User: The target is bacterial 2-C-methyl-D-erythritol 2,4-cyclodiphosphate synthase, an enzyme of isoprenoid precursor synthesis.

Target sequence: MNIRIGNGYDIHRLAQERKLILGGVEISHSLGLLGHSDADVLTHAIMDAMLGALSLGDIGHYFPPSDDKWAGADSLMLLDRVNNLIQEQGWKVGNIDSVVVAERPKLKPHIQKMREKLAAVLQIEPNQVGVKATTNEKLGPVGEEKGICAYAVVLLVVSG

Starting nanobody: QVQLVESGGGSVQAGGSLRLSCAASGSTLDRYQMAWFRQAPGKGREGVAVIIANGYYADAVKGRFTISQDNAKNTLYLQMNSLKPEDTAMYYCAAKDIKKRWSDFLDPADYDYWGQGTQVTVSS

Predicted starting complex, target first:
């Protein structure tokens, strides 16, 4: 089979005195995301989808939260390393679709830059990286603005 | 703290090749995003290449220069082929802690650690 599919999900708590990073883009907001790296929930979901497509586990296997080496790390650097890993396995990203679920801030003005940064790291074109944003309709922890989550689906293709 | 020492510079005729090396000590390269910058006389430092996406390059050097990294030797390389007089510059190895935010892959303001440079001179 010359294609594989993976999916990923991640959620992070919103907290004071944290920067909000999504898809490698810093977004101005009163709160940011709490986590071991820069807590870029969208990039993390994409990495989990890539690893999942090859049954290689999740980002916690490769970048354990208990390892101080990764504390505060830029998630685009982690994404580059995951992309190198799948390329070493003989695969490359075909395309991505994703959803970021957040009540605030409005994400639409930032989506194109997220697509561009993610595509540059993955060595694909921005039109191969879908990023969509929606609210959770004020339901649950995300709807109550306690966190932001992301879903990603990745298609991998065999390297030619 | 990482210390960076460049070598391999020199004078070469246009069309020639050089290979620059950047030896790191005091830390390992896998803790950093590594890049090459250059500075021509009277100009600011400009990005040349960075180790991301198997090599991300400034337009002026695409297809002619190749960045690579050997973690076992703790050394960064820049292979420069088809050199032109406009490539004449002081070439610097630079490192950014992987914990620092990016604003641009080739923005010198994002890099914290620098070597002293190695001169490359390309004559007509």
């Amino acid at each position: 089979m010359n294609i594989r599919i993976g999916n990923g999900y991640d959620i992070h708590r919103l907290a004071q005195e944290r920067k909000l990073i999504l898809g490698g883009v810093e977004i101005s907001h009163s709160l940011g995301l709490l986590g071991h790296s820069d807590a870029d929930v969208l990039t993390h979901a994409i990495m989990d989808a890539m690893l999942g497509a090859l049954s290689l586990g999740d980002i916690g296997h490769y970048f354990p939260p208990s390892d101080d080496k990764w504390a505060g790390a830029d998630s685009l650097m982690l994404l580059d390393r995951v992309n190198n890993l799948i390329q070493e396995q003989g695969w490359k990203v075909g395309n991505i679709d994703s959803v970021v679920v957040a009540e605030r801030p409005k994400l639409k003005p930032h989506i194109q830059k997220m697509r561009e940064k993610l595509a540059a790291v993955l060595q694909i074109e921005p039109n191969q990286v879908g990023v969509k944003a929606t609210t959770n309709e004020k339901l649950g922890p995300v709807g109550e603005e306690k966190g932001i989550c992301a879903y990603a689906v990745v298609l991998l293709v065999v390297s030619g | 703290q990482v210390q960076l020492v460049e070598s391999g510079g020199g004078s070469v005729q246009a069309g020639g090749s050089l290979r620059l090396s950047c030896a790191a000590s005091g830390s390992t390269l896998d803790r950093y995003q590594m890049a090459w910058f250059r500075q021509a006389p009277g100009k600011g430092r400009e990005g040349v290449a960075v180790i991301i996406a198997n090599g991300y390059y400034a337009d002026a050097v695409k297809g002619r220069f190749t960045i690579s990294q050997d973690n076992a030797k703790n050394t960064l390389y820049l292979q420069m082929n088809s050199l032109k007089p406009e490539d004449t510059a002081m070439y610097y190895c630079a490192a950014k802690d992987i914990k620092k935010r990016w604003s641009d892959f080739l923005d010198p303001a994002d890099y914290d650690y620098w070597g002293q440079g190695t001169q490359v001179t390309v004559s007509s």

What is the site like?

Expert: It spans helices and neighbouring loops, mixing charged and nonpolar side chains. All structures and binding effects here are computed, and none is measured. Numbering runs sequentially along each chain, without an antibody scheme. The starting nanobody has no reliable modelled pose.

User: Will the target be bound less tightly after Y32L/S103W?

Expert: Yes, less tightly, by prediction. The swaps shrink a CDR1 side chain and enlarge one in CDR3. Neither design docks convincingly, so contacts cannot explain the loss.

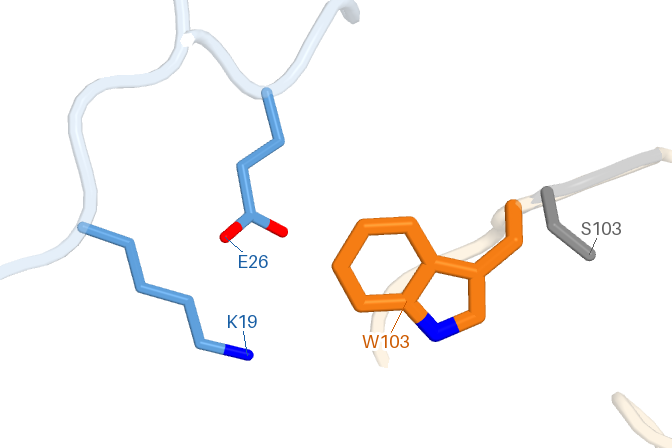
S103W near target K19 and E26, with the old side chain gray, the new one orange and target residues blue. Only one of the repeated predictions is pictured each time, with dashes for its possible hydrogen bonds; the text counts only contacts that most of the models share.

User: Tell me whether S103H alone leaves binding better or worse.

Expert: Worse, the model says. Histidine offers a polar ring in place of a small hydroxyl, but the pose remains unsettled and the cause unclear.

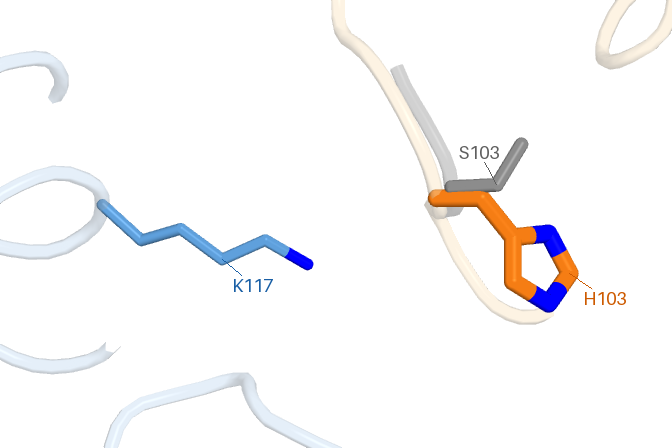
S103H near target K117.

User: Does I98R make this a better binder?

Expert: No, a worse one is predicted. A nonpolar CDR3 side chain becomes long and positive, again without a dependable pose to interpret.

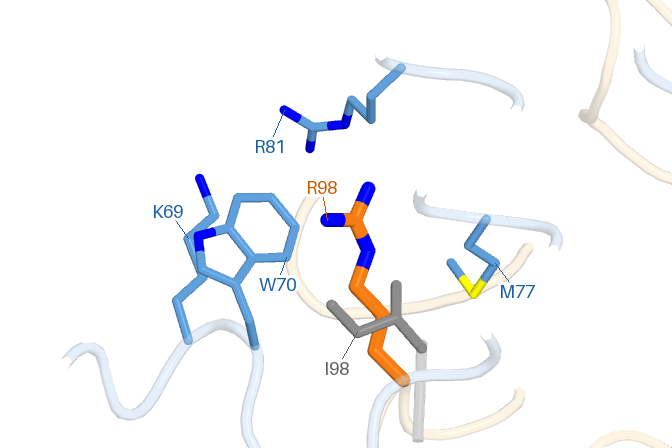
I98R near target K69, W70, M77 and R81.

User: Any binding benefit from Q33V?

Expert: No benefit or harm to speak of is expected. Trading this CDR1 amide for a small nonpolar branch leaves the pose uncertain, and the start remains the best design so far.

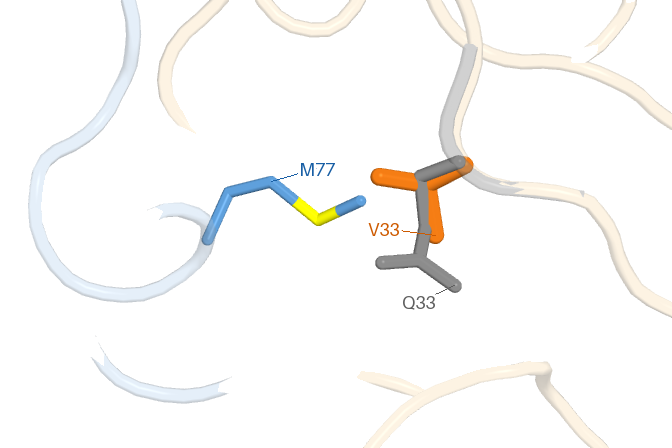
Q33V near target M77.

User: What consequence does K96R/R101H/S103H have for binding?

Expert: Predicted binding becomes stronger, and a credible pose emerges. In CDR3, R96 forms a salt bridge with target D74, H101 rests against target I21 and E26, and H103 grazes target E26 and K117. S103H was unfavorable alone, so its company seems to matter, but no single swap can take the credit. All three carry forward.

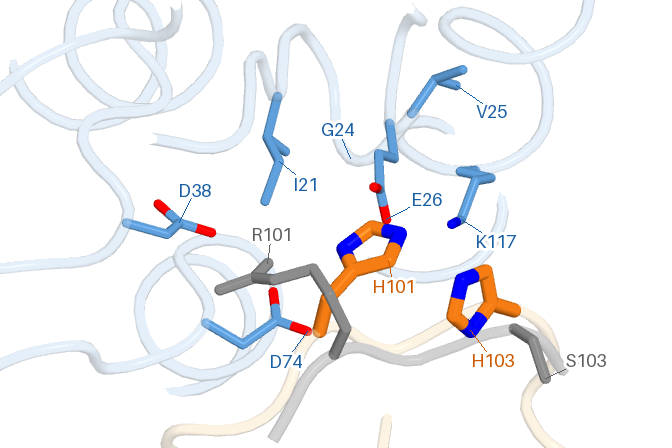
R101H and S103H near target I21, G24, V25, E26, D38, D74 and K117.

User: Will the target be bound less tightly after R96I?

Expert: No, more tightly in the model. The salt bridge to target D74 disappears, isoleucine only brushes target M77, and binder W102 stops packing against target L76. These contacts do not explain the gain, but I96 joins the best design so far.

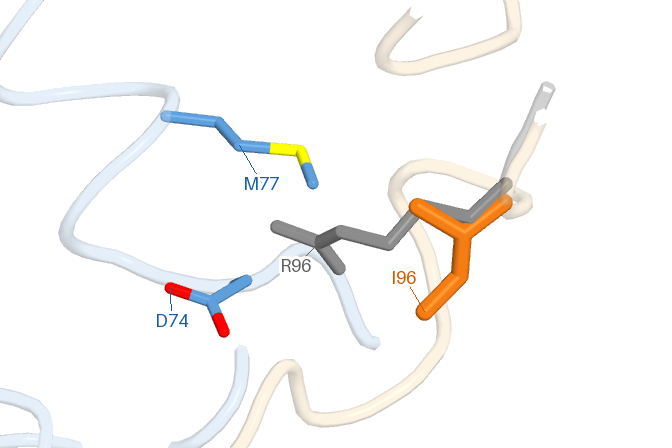
R96I near target D74 and M77.

User: Does W102Y leave binding better or worse?

Expert: Worse, as computed. W102 packs against target M77 and makes backbone hydrogen bonds to target D74 and K117; tyrosine keeps only the K117 bond. Binder H103 loses its own bond to K117, while binder H101 trades target E26 for G24 and D74. That rearrangement of CDR3 may be the cost.

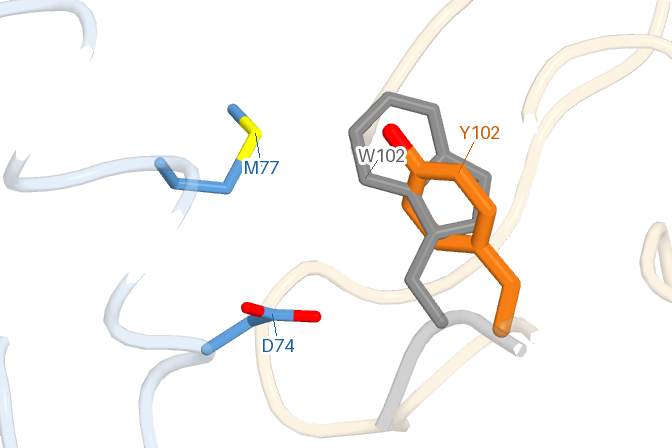
W102Y near target D74 and M77.

User: Does I98P improve the binder?

Expert: No, the prediction is worse. I98 lies against target W70 and M77 and shares a backbone hydrogen bond with target D74. Proline keeps only the M77 contact, and binder K99 loses its bond to the target's D68 backbone. Proline's stiff ring and missing amide hydrogen plausibly suit this backbone pairing poorly.

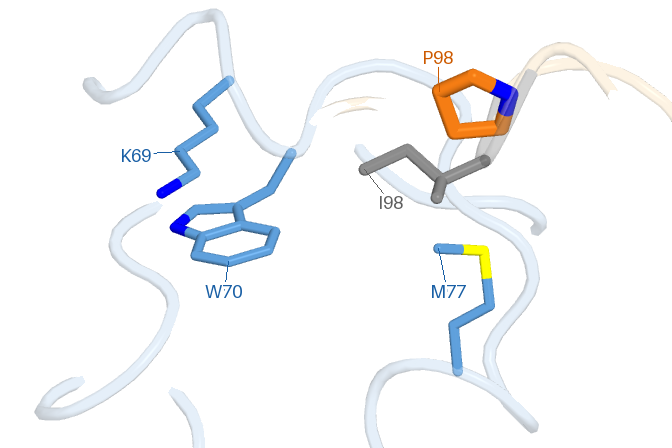
I98P near target K69, W70 and M77.

User: Any benefit from N54S/I98W/H103Y?

Expert: None. It is a large predicted liability, and the pose becomes unreliable. Beforehand, N54 in CDR2 hydrogen-bonds to target Q87, I98 meets target W70, D74 and M77, and H103 bonds to target E26 and K117. The larger rings might crowd the interface, but the three effects cannot be separated.

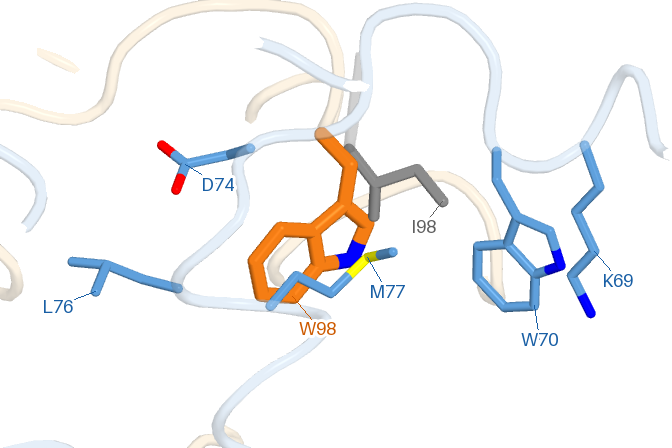
I98W near target K69, W70, D74, L76 and M77.

User: What does K99V do to binding?

Expert: Modelled binding becomes much weaker, with no trustworthy pose left. K99 makes a salt bridge with target D68, hydrogen-bonds to its backbone and lies along target A71 and G72. Valine has neither the reach nor the charge, which probably removes an anchor.

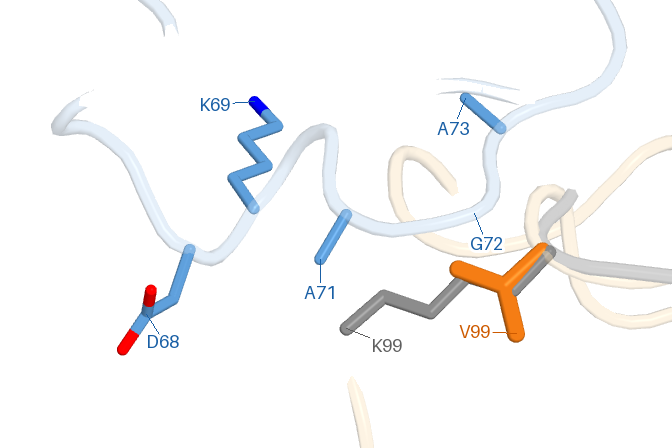
K99V near target D68, K69, A71, G72 and A73.

User: Will the target be held less tightly after I98V?

Expert: Yes, less tightly, according to the prediction. Valine preserves the backbone bond to target D74 and the packing on M77 but no longer reaches W70. Binder D30 also loses its salt bridge with target K69. Isoleucine's extra carbon seems to help fill this nonpolar patch.

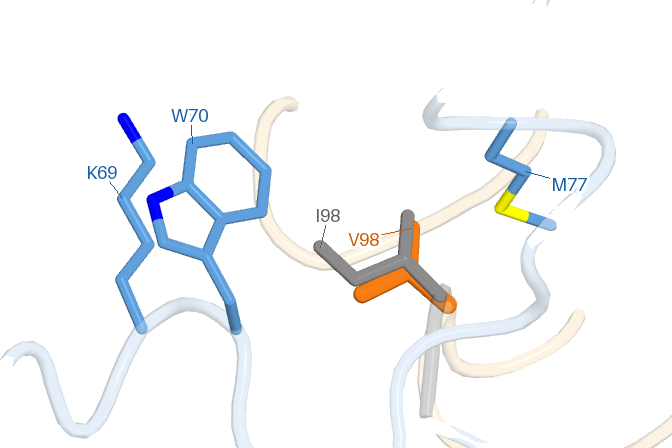
I98V near target K69, W70 and M77.

User: Is binding better or worse with D30S/A53P?

Expert: Far worse in the model, which no longer settles on a pose. D30 in CDR1 had paired with target K69, while A53 in CDR2 made a backbone hydrogen bond to target D80 and nestled against V121 and Q123. Serine drops the charge and proline cannot donate a backbone hydrogen bond, so either could be responsible.

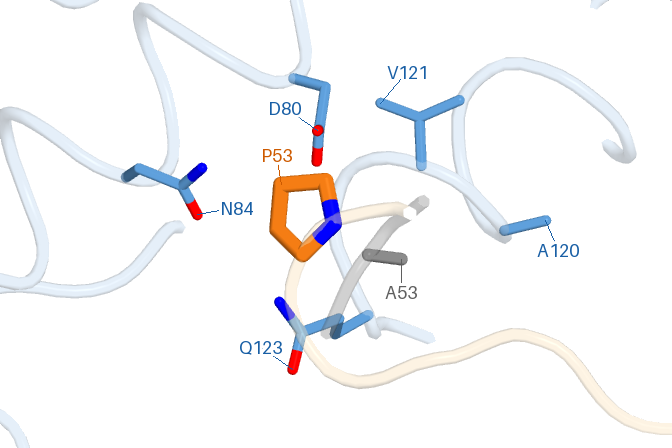
A53P, laid onto the earlier design's pose, near target D80, N84, A120, V121 and Q123.

User: Does W102Q make a better binder?

Expert: Yes, it is predicted to. Glutamine gives up the packing on target M77 but retains both backbone bonds, to target D74 and K117, and binder I52 gains contact with target V121. A large ring is apparently unnecessary here, and a flexible side chain may disturb the loop less than tyrosine did. Q102 carries forward.

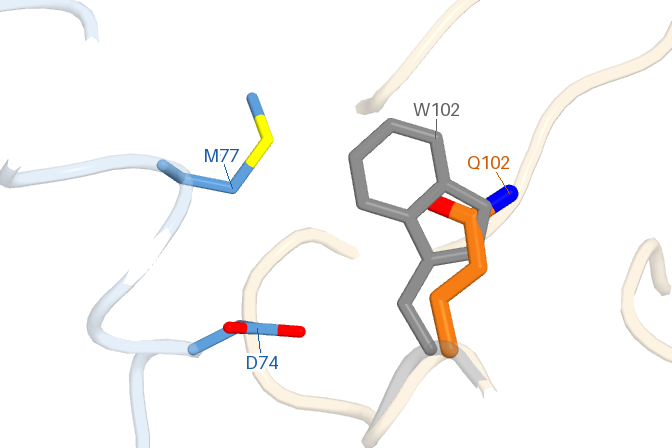
W102Q near target D74 and M77.

User: Is there any gain from R31Q/H101Y?

Expert: None; the pair is a predicted liability. Position 31 in CDR1 has no lasting target contact either way. H101 packs against target I21 and E26, whereas tyrosine packs against V25 and E26 and bonds to the E26 backbone. Binder A53 gains a bond to target Q123, but binder Q102 and H103 lose theirs to target D74 and E26, respectively. The larger ring may displace its neighbours, though it is not tested alone.

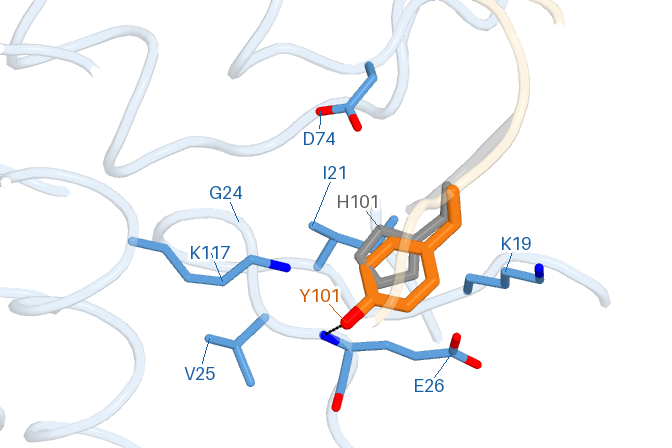
H101Y near target K19, I21, G24, V25, E26, D74 and K117.

User: How does R31Q/I96R affect binding?

Expert: Computed binding becomes much stronger, making this the best design so far. Q31 stays out of steady contact, while R96 restores the salt bridge with target D74 where isoleucine had no persistent partner. Binder H101 adds packing on target V25, and binder Q102 loses its D74 bond. The bridge is a tempting explanation, but removing it helped earlier and R31Q comes along here, so the gain belongs to the pair in this background.

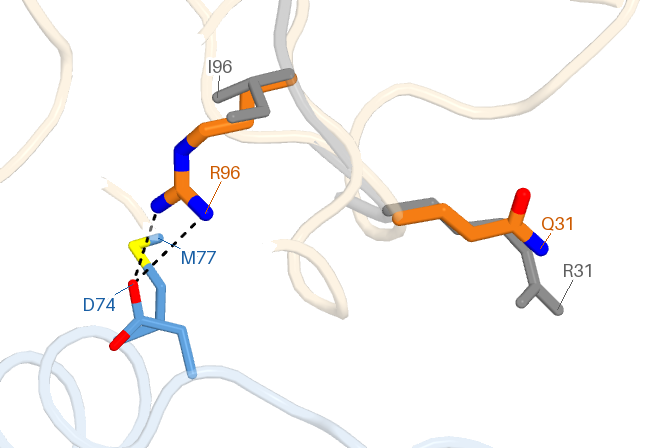
I96R and R31Q, with target D74 and M77 drawn.

User: Will binding be looser after A53V?

Expert: Yes, far looser by prediction. Valine keeps the backbone bond to target D80 but packs against N84 instead of V121 and Q123. Binder N54 picks up target Q123, binder F105 trades target L76 for A120, and binder H101 leaves target V25. The branched side chain probably fits alanine's space poorly and shifts the whole nanobody.

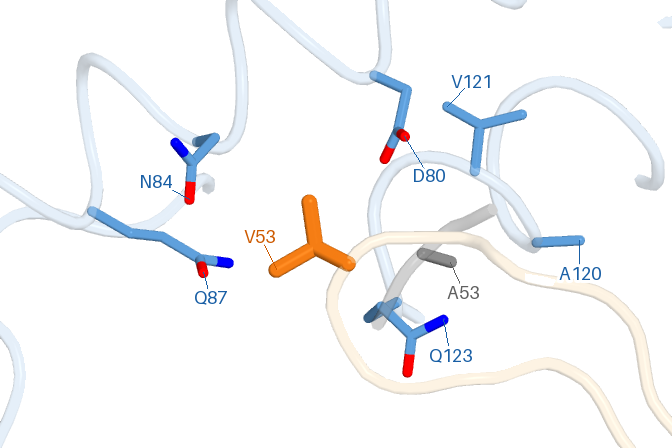
A53V near target D80, N84, Q87, A120, V121 and Q123.

User: Does N54S/R96Y leave binding better or worse?

Expert: Much worse, the model indicates. N54 only skims target N84, Q87 and Q123, and serine skims N84 and Q123. Tyrosine reduces the salt bridge with target D74 to a hydrogen bond. New backbone bonds from binder D30 and A53 to target R81 and Q123 do not compensate. Losing the charge may matter, but neither swap is isolated.

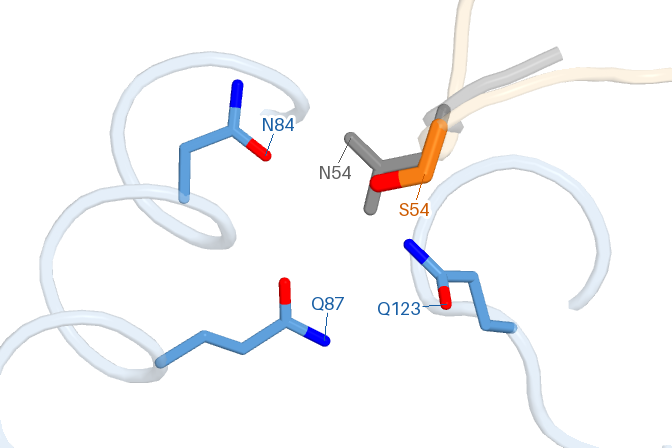
N54S near target N84, Q87 and Q123.

User: Which design is best overall, and what does this target want?

Expert: The best carries R31Q/K96R/R101H/W102Q/S103H. It has a confidently modelled interface and is predicted to bind far better than the start.

Final sequence: QVQLVESGGGSVQAGGSLRLSCAASGSTLDQYQMAWFRQAPGKGREGVAVIIANGYYADAVKGRFTISQDNAKNTLYLQMNSLKPEDTAMYYCAARDIKKHQHDFLDPADYDYWGQGTQVTVSS

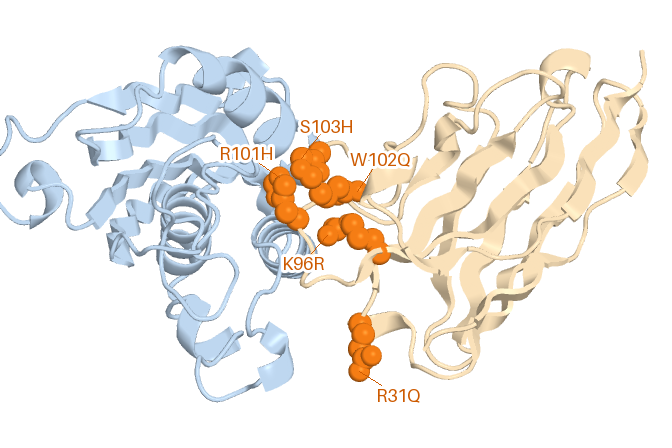
The final complex, with the target pale blue, the binder pale orange and side chains that differ from the start as orange spheres.

The predictions favor an interface led by CDR3. Isoleucine at 98 covers target M77 and pairs its backbone with D74, while a long lysine at 99 reaches target D68, A71 and G72. Arginine at 96 bridges to target D74, though its value seems to depend on context. Histidines at 101 and 103 meet the target loop around E26, and glutamine beats the aromatics tried at 102, whose backbone bonds to target K117.

In CDR2, the predictions favor a small alanine at 53, beside target D80 and V121. Binder Q33, I52, Y56 and F105 add packing, and binder D104 pairs with target K113, though these contacts are largely untested.

The swaps to avoid, by prediction, are valine at 53 or 99, tyrosine at 102, and proline, valine or arginine at 98. Proline at 53, tryptophan at 98 and tyrosine at 96, 101 or 103 are suspect only as parts of unfavorable combinations.